The target is a bacterial CN hydrolase domain-containing protein.

Target sequence: MARYKKGFCNLSGDREKPHIVVLPELTVSNCYIKHLKELSKVINSVVIAGLDFQVNAGNKVSNKAVVVIPNNWTNTQRSTRTSCIYFGKTHFSNEELELFKKLNTHYKPKDKYSHLPDHVNYIIDAGPFGNIGVAICSDFFDIERFVIYKGKIHHMIVISNNMDTNSYYFLAEAIARLVFCNVVICNTGYYGDSIAFSPYREPFKRIIYRHQGQQLFSSQVVSLPVVSLDEAQRNPTSPPSDNGKSIFKSAPPGYIRHI

Starting nanobody, numbered sequentially like the target: EVQLVESGGGLVQPGRSLTLSCAASGFTVSEYLMTWYRQAPGKQRELVAFIWNGMTNYADSVKGRFTISRDNAKNSIYLQMNSLRPEDTALYYCAANTGRLFGEVEIRTYWGQGTQVTVSS

This is the structural model for those sequences.
């Protein structure tokens, strides 16, 4: 888990270039991580990208993502180096497990492939951009993960390759309300339905972005509330307001900011 | 509809190379288990190589000689076969283990028609 400290920049999303770029689950070959490092330096942005499967000792298969962090990403200086951290999928989907079974019909027990879960729940400290919780695809259905993240994150970033896009939409609204955070889902363009959702009080503001067209590949820059959401999390009984009305929905009952 | 179309087979001399292609439609090859099989006359069909989300492996008899790859832009997988031997002679099949179009989670196996590879002097 990497943590970065920086001075203030405009945290309400007034920047022309993104602070964070997200690529879906299973998108980047492990041999192209060097190209992600170059991209990160050139655009001076954090890059979060899903990686192809990696086979480990004992034919154990991991599904990971890399977080590439350029050394000057919080200022205007050109970055000259990057650092990388990784996070992995905890709960492989039933579809993935069935495919392992199909593949394994060709192998003796000692040679069979199995999944290698990552049991760590990561929080990425992005300094003035807030705390980021992460999930890979089916981990977004892990209710225990949300209990762990509640009170600790401003953004939940989900990378996925998911055909059941309506379930993700409804879950995003629920999680934004229950964990009281922004939710970003970056799904493969083949299935569509990448989403950015915030717990704004006004319904028309909540869906910041939703790309529903299947096989219509696009990229979109979205702006997420950070400073005002942080204030709302810290002061649930006296939340920030605009024109006498709360900016966000009320924090859920029993909400406690732990950090 | 799911379709797999193999091509690239032929007659070749021992020690030479061939590249087999499998073009897929109705699903994306990058997301599902894709496998090359082969079947020689009178023998059981055997796995040659697979690719699944960047994970690859090979039958022991072809390791170091054959390479499976994919091209996401063409929605295709390939089998590069080098240093071919007479025992590589077989009908080569492409197979996919994929869900139904429109989000079905049931995994099915789809087969191509096969392409003949003959290695002889």
């Amino acid at each position: 888990m990497a943590r970065y400290k920086k001075g203030f920049c405009n945290l309400s999303g007034d920047r022309e270039k993104p602070h964070i770029v997200v690529l879906p689950e299973l998108t980047v070959s492990n041999c192209y991580i060097k190209h992600l490092k170059e991209l990160s330096k050139v655009i001076n942005s954090v890059v979060i990208a899903g990686l192809d499967f990696q086979v480990n000792a004992g034919n154990k298969v991991s599904n990971k993502a890399v977080v590439v962090i350029p050394n000057n990403w919080t200022n205007t200086q050109r970055s000259t180096r990057t650092s990388c951290i990784y996070f992995g999928k905890t709960h492989f989907s039933n579809e993935e497990l069935e495919l392992f079974k199909k593949l394994n019909t060709h192998y003796k027990p000692k040679d069979k492939y199995s999944h290698l879960p990552d049991h760590v729940n990561y929080i990425i400290d992005a300094g003035p951009f807030g705390n980021i919780g992460v999930a890979i695809c089916s981990d977004f259905f892990d209710i225990e993960r949300f209990v762990i993240y509640k009170g600790k994150i401003h953004h939940m970033i989900v990378i996925s390759n998911n055909m059941d896009t309506n379930s993700y939409y409804f879950l995003a609204e629920a999680i934004a309300r229950l964990v009281f955070c922004n939710v970003v889902i970056c799904n493969t363009g083949y299935y569509g339905d990448s989403i950015a959702f915030s717990p704004y009080r006004e319904p028309f503001k909540r869906i910041i972005y939703r790309h529903q067209g299947q096989q219509l590949f696009s990229s979109q820059v979205v702006s997420l509330p950070v400073v005002s959401l942080d204030e709302a999390q810290r002061n649930p009984t006296s939340p920030p307001s605009d024109n006498g009305k709360s900016i966000f929905k009320s924090a859920p009952p029993g909400y406690i900011r732990h950090i | 509809e799911v379709q797999l179309v193999e091509s690239g087979g032929g007659l070749v001399q021992p020690g030479r190379s061939l590249t087999l292609s499998c073009a897929a439609s109705g699903f994306t090859v990058s997301e599902y288990l894709m496998t090359w099989y082969r079947q020689a006359p009178g023998k059981q069909r055997e796995l040659v190589a697979f690719i699944w989300n960047g994970m690859t492996n090979y039958a022991d008899s072809v390791k170091g000689r054959f390479t499976i790859s994919r091209d996401n832009a063409k929605n295709s997988i390939y089998l590069q076969m080098n240093s071919l031997r007479p025992e590589d002679t077989a009908l080569y099949y492409c197979a996919a283990n994929t869900g139904r179009l429109f989000g079905e989670v049931e995994i099915r196996t789809y087969w191509g028609q096969g392409t003949q590879v003959t290695v002889s002097s």

All structures and outcomes here are computed predictions, plausible but untested by experiment.

## Trial 1: N57D

What does N57D, in the binder's CDR2, do? It is predicted to be very harmful. Asn57 hydrogen-bonds to the target's Tyr113, whereas the aspartate variant cannot be placed reliably. The site may need the amide's donor or may resist a charge. The starting design remains the parent, meaning the best design so far.

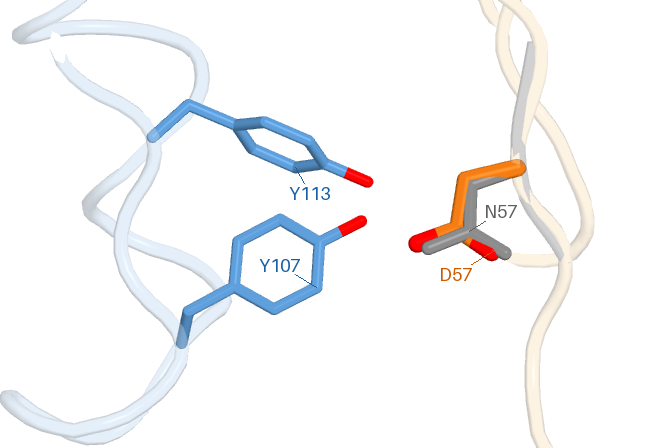
N57D overlaid on the parent's pose, with the old side chain gray, the new one orange, and target Tyr107 and Tyr113 blue. Throughout, dashed lines are the polar contacts of just the one model drawn; some don't hold up in repeat predictions, and the text doesn't count them.

## Trial 2: V105G

Does removing a CDR3 side chain with V105G matter? The edit is predicted to be harmless, leaving the design about level. Neither residue touches the target consistently, and although binder Glu31 loses its contacts with target Tyr191, there is no evident cost. The parent stays.

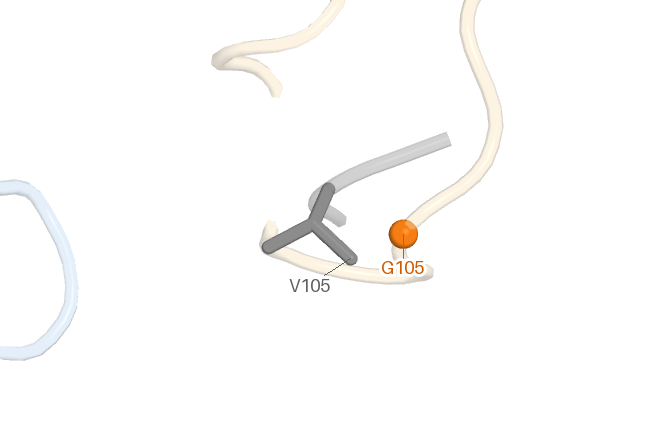
V105G, with no target residue close enough to draw.

## Trial 3: E104Y

What about E104Y, an aromatic ring for an acid next door? The prediction is severe harm, and the edit is dropped. Glu104 has no stable target contact, yet the tyrosine variant finds no dependable binding position. The contacts do not explain why.

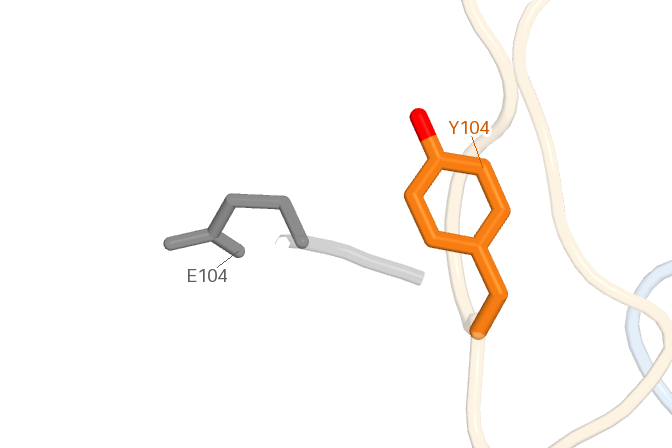
E104Y overlaid on the parent's pose, with no target residue in range.

## Trial 4: N53D

How does CDR2 respond to N53D? This is predicted to be very harmful and is not kept. Asn53 rests against the target's Leu26 and Phe53 and shares a backbone hydrogen bond with Phe53. With aspartate, no convincing complex emerges, perhaps because its charge would sit beside these nonpolar residues and the target's acidic Asp52.

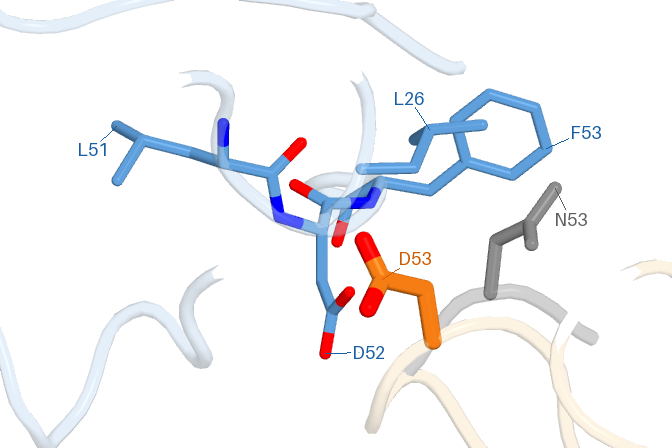
N53D overlaid on the parent's pose, beside target Leu26, Leu51, Asp52 and Phe53.

## Trial 5: F50V

What happens when F50V shrinks a CDR2 side chain? It is predicted to be harmful, so Phe50 stays. The ring spans the target's Leu103, Tyr107 and Tyr113, while valine reaches only Leu103. The binder shifts, and its framework Tyr37 loses target His106. New contacts from binder Leu33 and Met55 apparently cannot compensate.

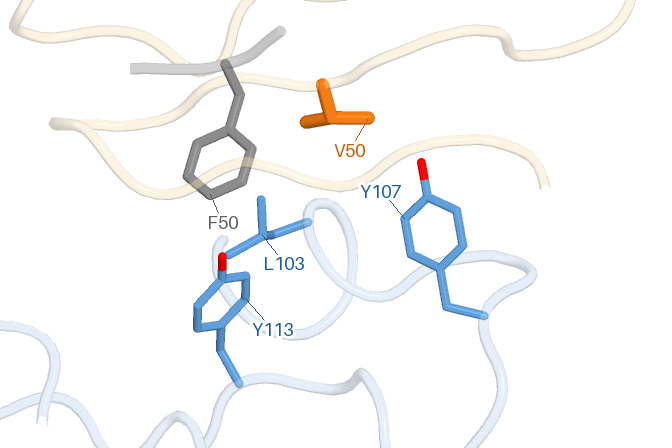
F50V with target Leu103, Tyr107 and Tyr113.

## Trial 6: F102G

And if F102G takes a ring out of CDR3? That is predicted to be helpful, and this variant becomes the parent. Neither phenylalanine nor glycine holds a lasting target contact, so the interface offers no direct explanation. Glycine may let the loop settle more comfortably.

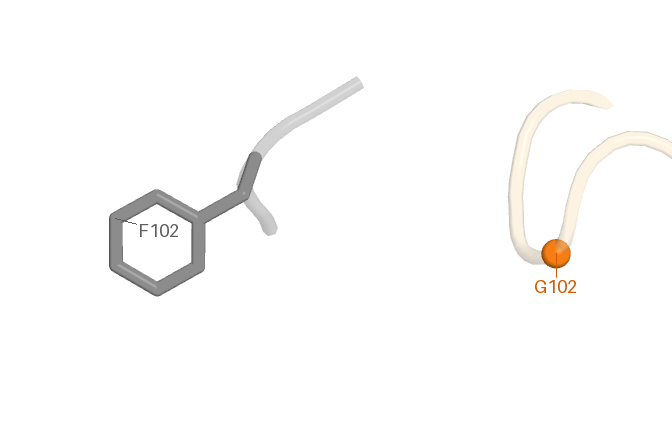
F102G, with the old binder overlaid on the new pose and no target residue in range.

## Trial 7: F50M/N97T

How does F50M/N97T, spanning CDR2 and CDR3, fare? Together the edits are predicted to be harmful, and neither is kept. Met50 touches the target's Lys102 and Leu103 but gives up Tyr107 and Tyr113, while Thr97 meets Lys102 as Asn97 did. Binder Tyr37 and Thr28 also lose target His106 and Tyr190, respectively. The resemblance to F50V points to the missing ring, though this trial cannot separate the edits.

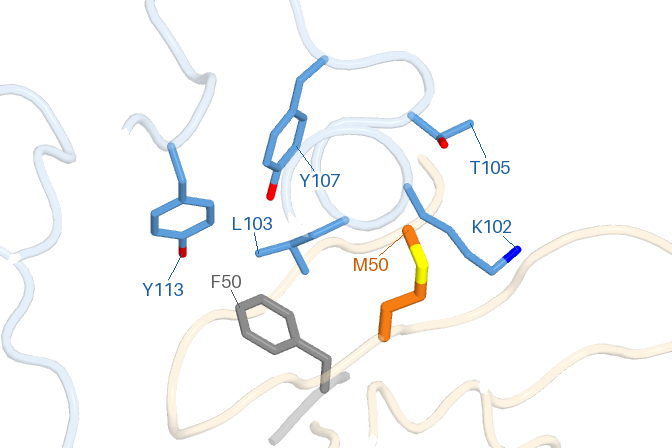
F50M with target Lys102, Leu103, Thr105, Tyr107 and Tyr113.

## Trial 8: V105G

What does V105G do in a parent carrying Gly102? It is predicted to be harmless but no gain, so the parent stands. Val105 now lies against the target's Asn94, Glu95 and Glu98, and glycine gives up these contacts. Others rearrange, with binder Ile107 reaching Glu95, for example, which may offset the loss.

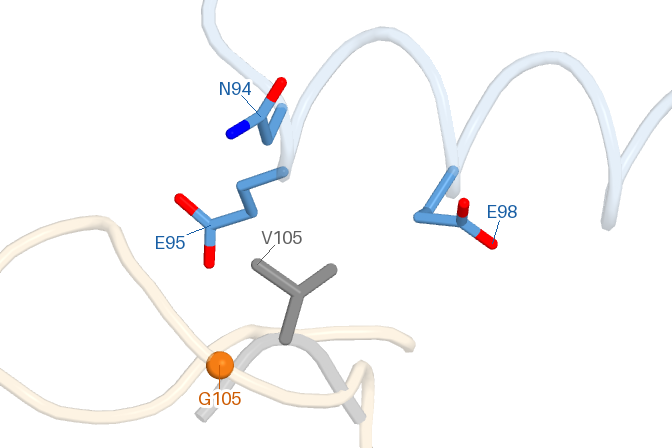
V105G with target Asn94, Glu95 and Glu98.

## Trial 9: L33K

What follows when L33K puts a positive charge in CDR1? The edit is predicted to do great harm and is discarded. Leu33 sits against the target's helical Leu103, and the lysine variant has no trustworthy placement. Burying a charge at this nonpolar contact is probably costly.

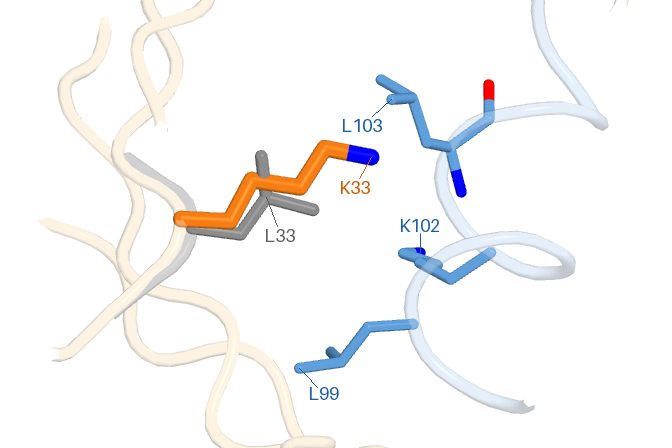
L33K overlaid on the parent's pose, near target Leu99, Lys102 and Leu103.

## Trial 10: E31N/N97Y

What comes of changing CDR1 and CDR3 with E31N/N97Y? The pair is predicted to be helpful, and both edits enter the parent. Glu31 hydrogen-bonds to the target's Asn161 and leans on it and Tyr191, whereas Asn31 hydrogen-bonds to both. Tyr97 keeps the contact with target Lys102, and the backbone of binder Gly99 gains a hydrogen bond to target Glu95. This trial alone cannot divide the credit.

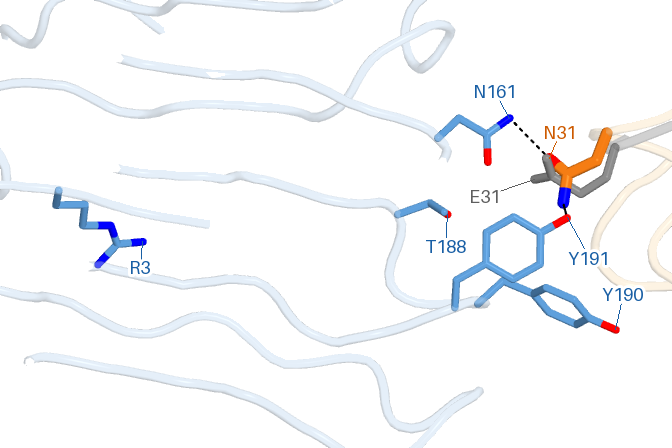
E31N with target Arg3, Asn161, Thr188, Tyr190 and Tyr191.

## Trial 11: Y97N

What if Y97N undoes half of that pair? The reversal is predicted to be harmless, with little change either way. Tyr97 lies against target Lys102, while Asn97 only grazes it and Leu99. Since the design holds up without the ring, E31N probably supplies most of the preceding gain. The parent keeps Tyr97.

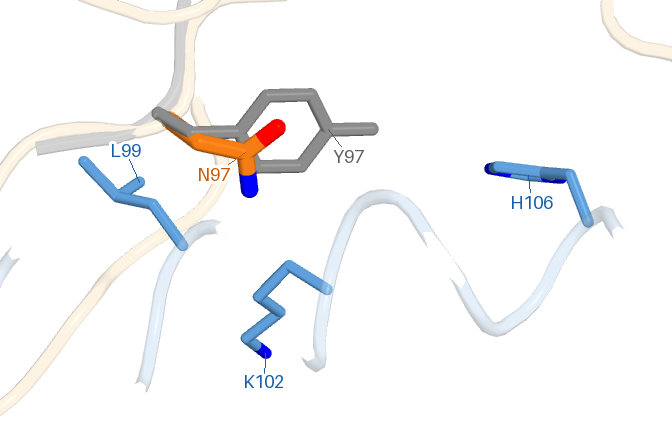
Y97N with target Leu99, Lys102 and His106.

## Trial 12: Y97R

How does the same CDR3 position take Y97R? Arginine is predicted to be very harmful, and tyrosine stays. Where Tyr97 meets target Lys102, arginine would bring two positive charges together. That repulsion may be why the variant has no well-defined complex.

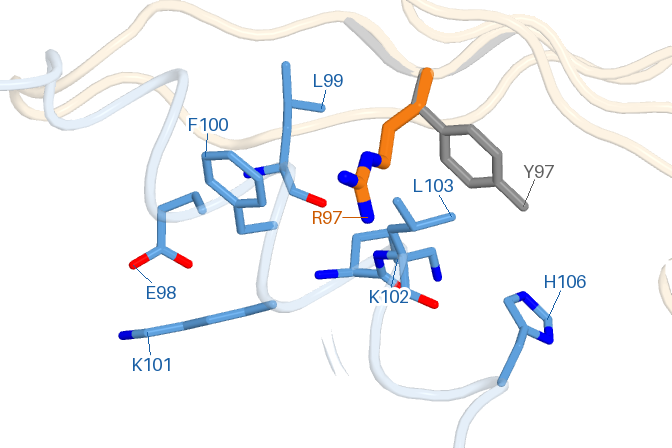
Y97R overlaid on the parent's pose, with target Glu98 through Leu103 and His106.

## Trial 13: V105G

With Asn31 and Tyr97 in place, what does V105G do? Here it is predicted to be helpful, and it joins the parent. Val105 touches the target's Asn94 and Glu98, while glycine makes no persistent contact, so contacts do not account for the gain. Since the same edit is neutral in earlier parents, its value seems to depend on the surrounding sequence.

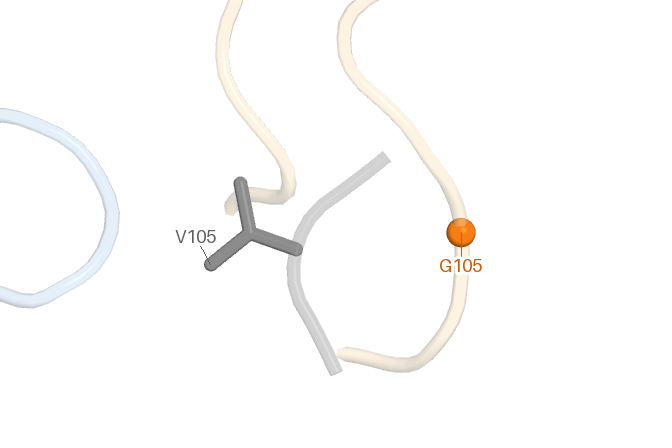
V105G, with the old binder overlaid on the new pose and no target residue near enough to draw.

## Trial 14: L33F

What does a larger nonpolar residue, L33F, bring to CDR1? It is predicted to be very harmful, so Leu33 remains. Leucine touches target Leu103, and phenylalanine adds Leu99, but binder Met55 loses target Phe53. The ring may crowd a snug site and disturb the neighbouring CDR2.

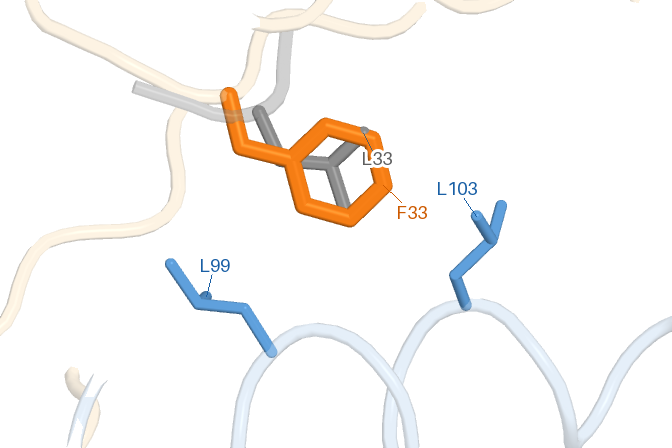
L33F with target Leu99 and Leu103.

## Trial 15: G99D

Does adding an acid to CDR3 with G99D change anything? The prediction is that it is harmless, with no advantage, and the parent is unchanged. Gly99's backbone hydrogen bond to target Glu95 gives way to glancing contacts with Glu95 and Met163, suggesting that this bond is dispensable.

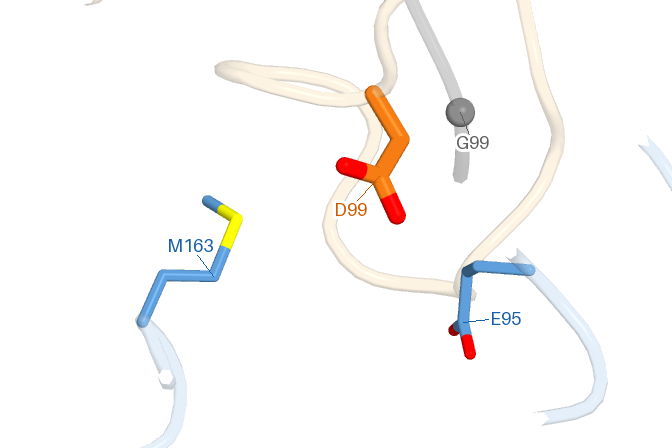
G99D with target Glu95 and Met163.

## Trial 16: N53D

How does N53D fare in the current parent's CDR2? It is predicted to be very harmful and is left out. Asp53 still lies against the target's Leu26 and Phe53 and bonds to the Phe53 backbone, but Asn53's backbone-to-backbone bond is gone. The new acid also sits close to target Asp52, supporting repulsion as the reason in both N53D trials.

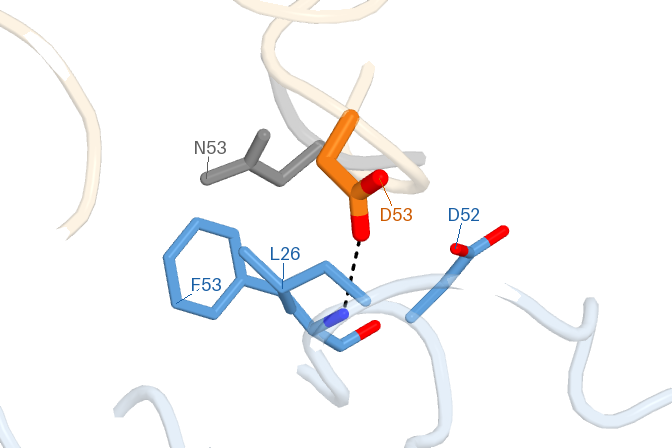
N53D with target Leu26, Asp52 and Phe53.

## What the target wants

The best design carries E31N/N97Y/F102G/V105G and is predicted to be far better than the start, with a confidently modelled interface.

Its sequence: EVQLVESGGGLVQPGRSLTLSCAASGFTVSNYLMTWYRQAPGKQRELVAFIWNGMTNYADSVKGRFTISRDNAKNSIYLQMNSLRPEDTALYYCAAYTGRLGGEGEIRTYWGQGTQVTVSS

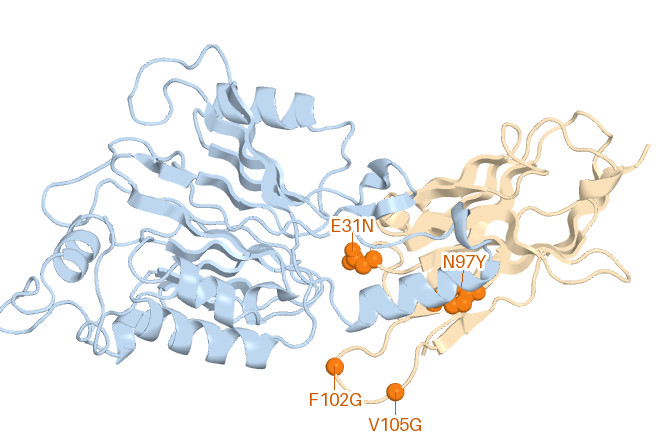
The final complex, with the target pale blue, the binder pale orange, and side chains that differ from the start as orange spheres.

The predictions favor a nonpolar core built on the binder's CDR2. Phe50 spans target Leu103, Tyr107 and Tyr113, and appears to need its ring. Binder Trp52 and Met55, never varied here, both meet target Phe53, with Trp52 also reaching the helix at Leu99 and Phe100. Along that helix, binder Leu33 fits against Leu103, Ile107 covers Glu98, Leu99 and Lys102, and framework Tyr37 and Leu47 hold His106.

Around this core, the predictions favor neutral amides: binder Asn31, Asn53 and Asn57, facing target Asn161, Phe53 and Tyr113, respectively. In CDR3 they accept tyrosine or asparagine at 97, and prefer glycine at 102 and, once the other edits are present, at 105.

They disfavor aspartate at binder positions 53 and 57, lysine or phenylalanine at 33, valine at 50 and arginine at 97. They also disfavor tyrosine at 104, a reminder that a position can matter without any consistent contact with the target.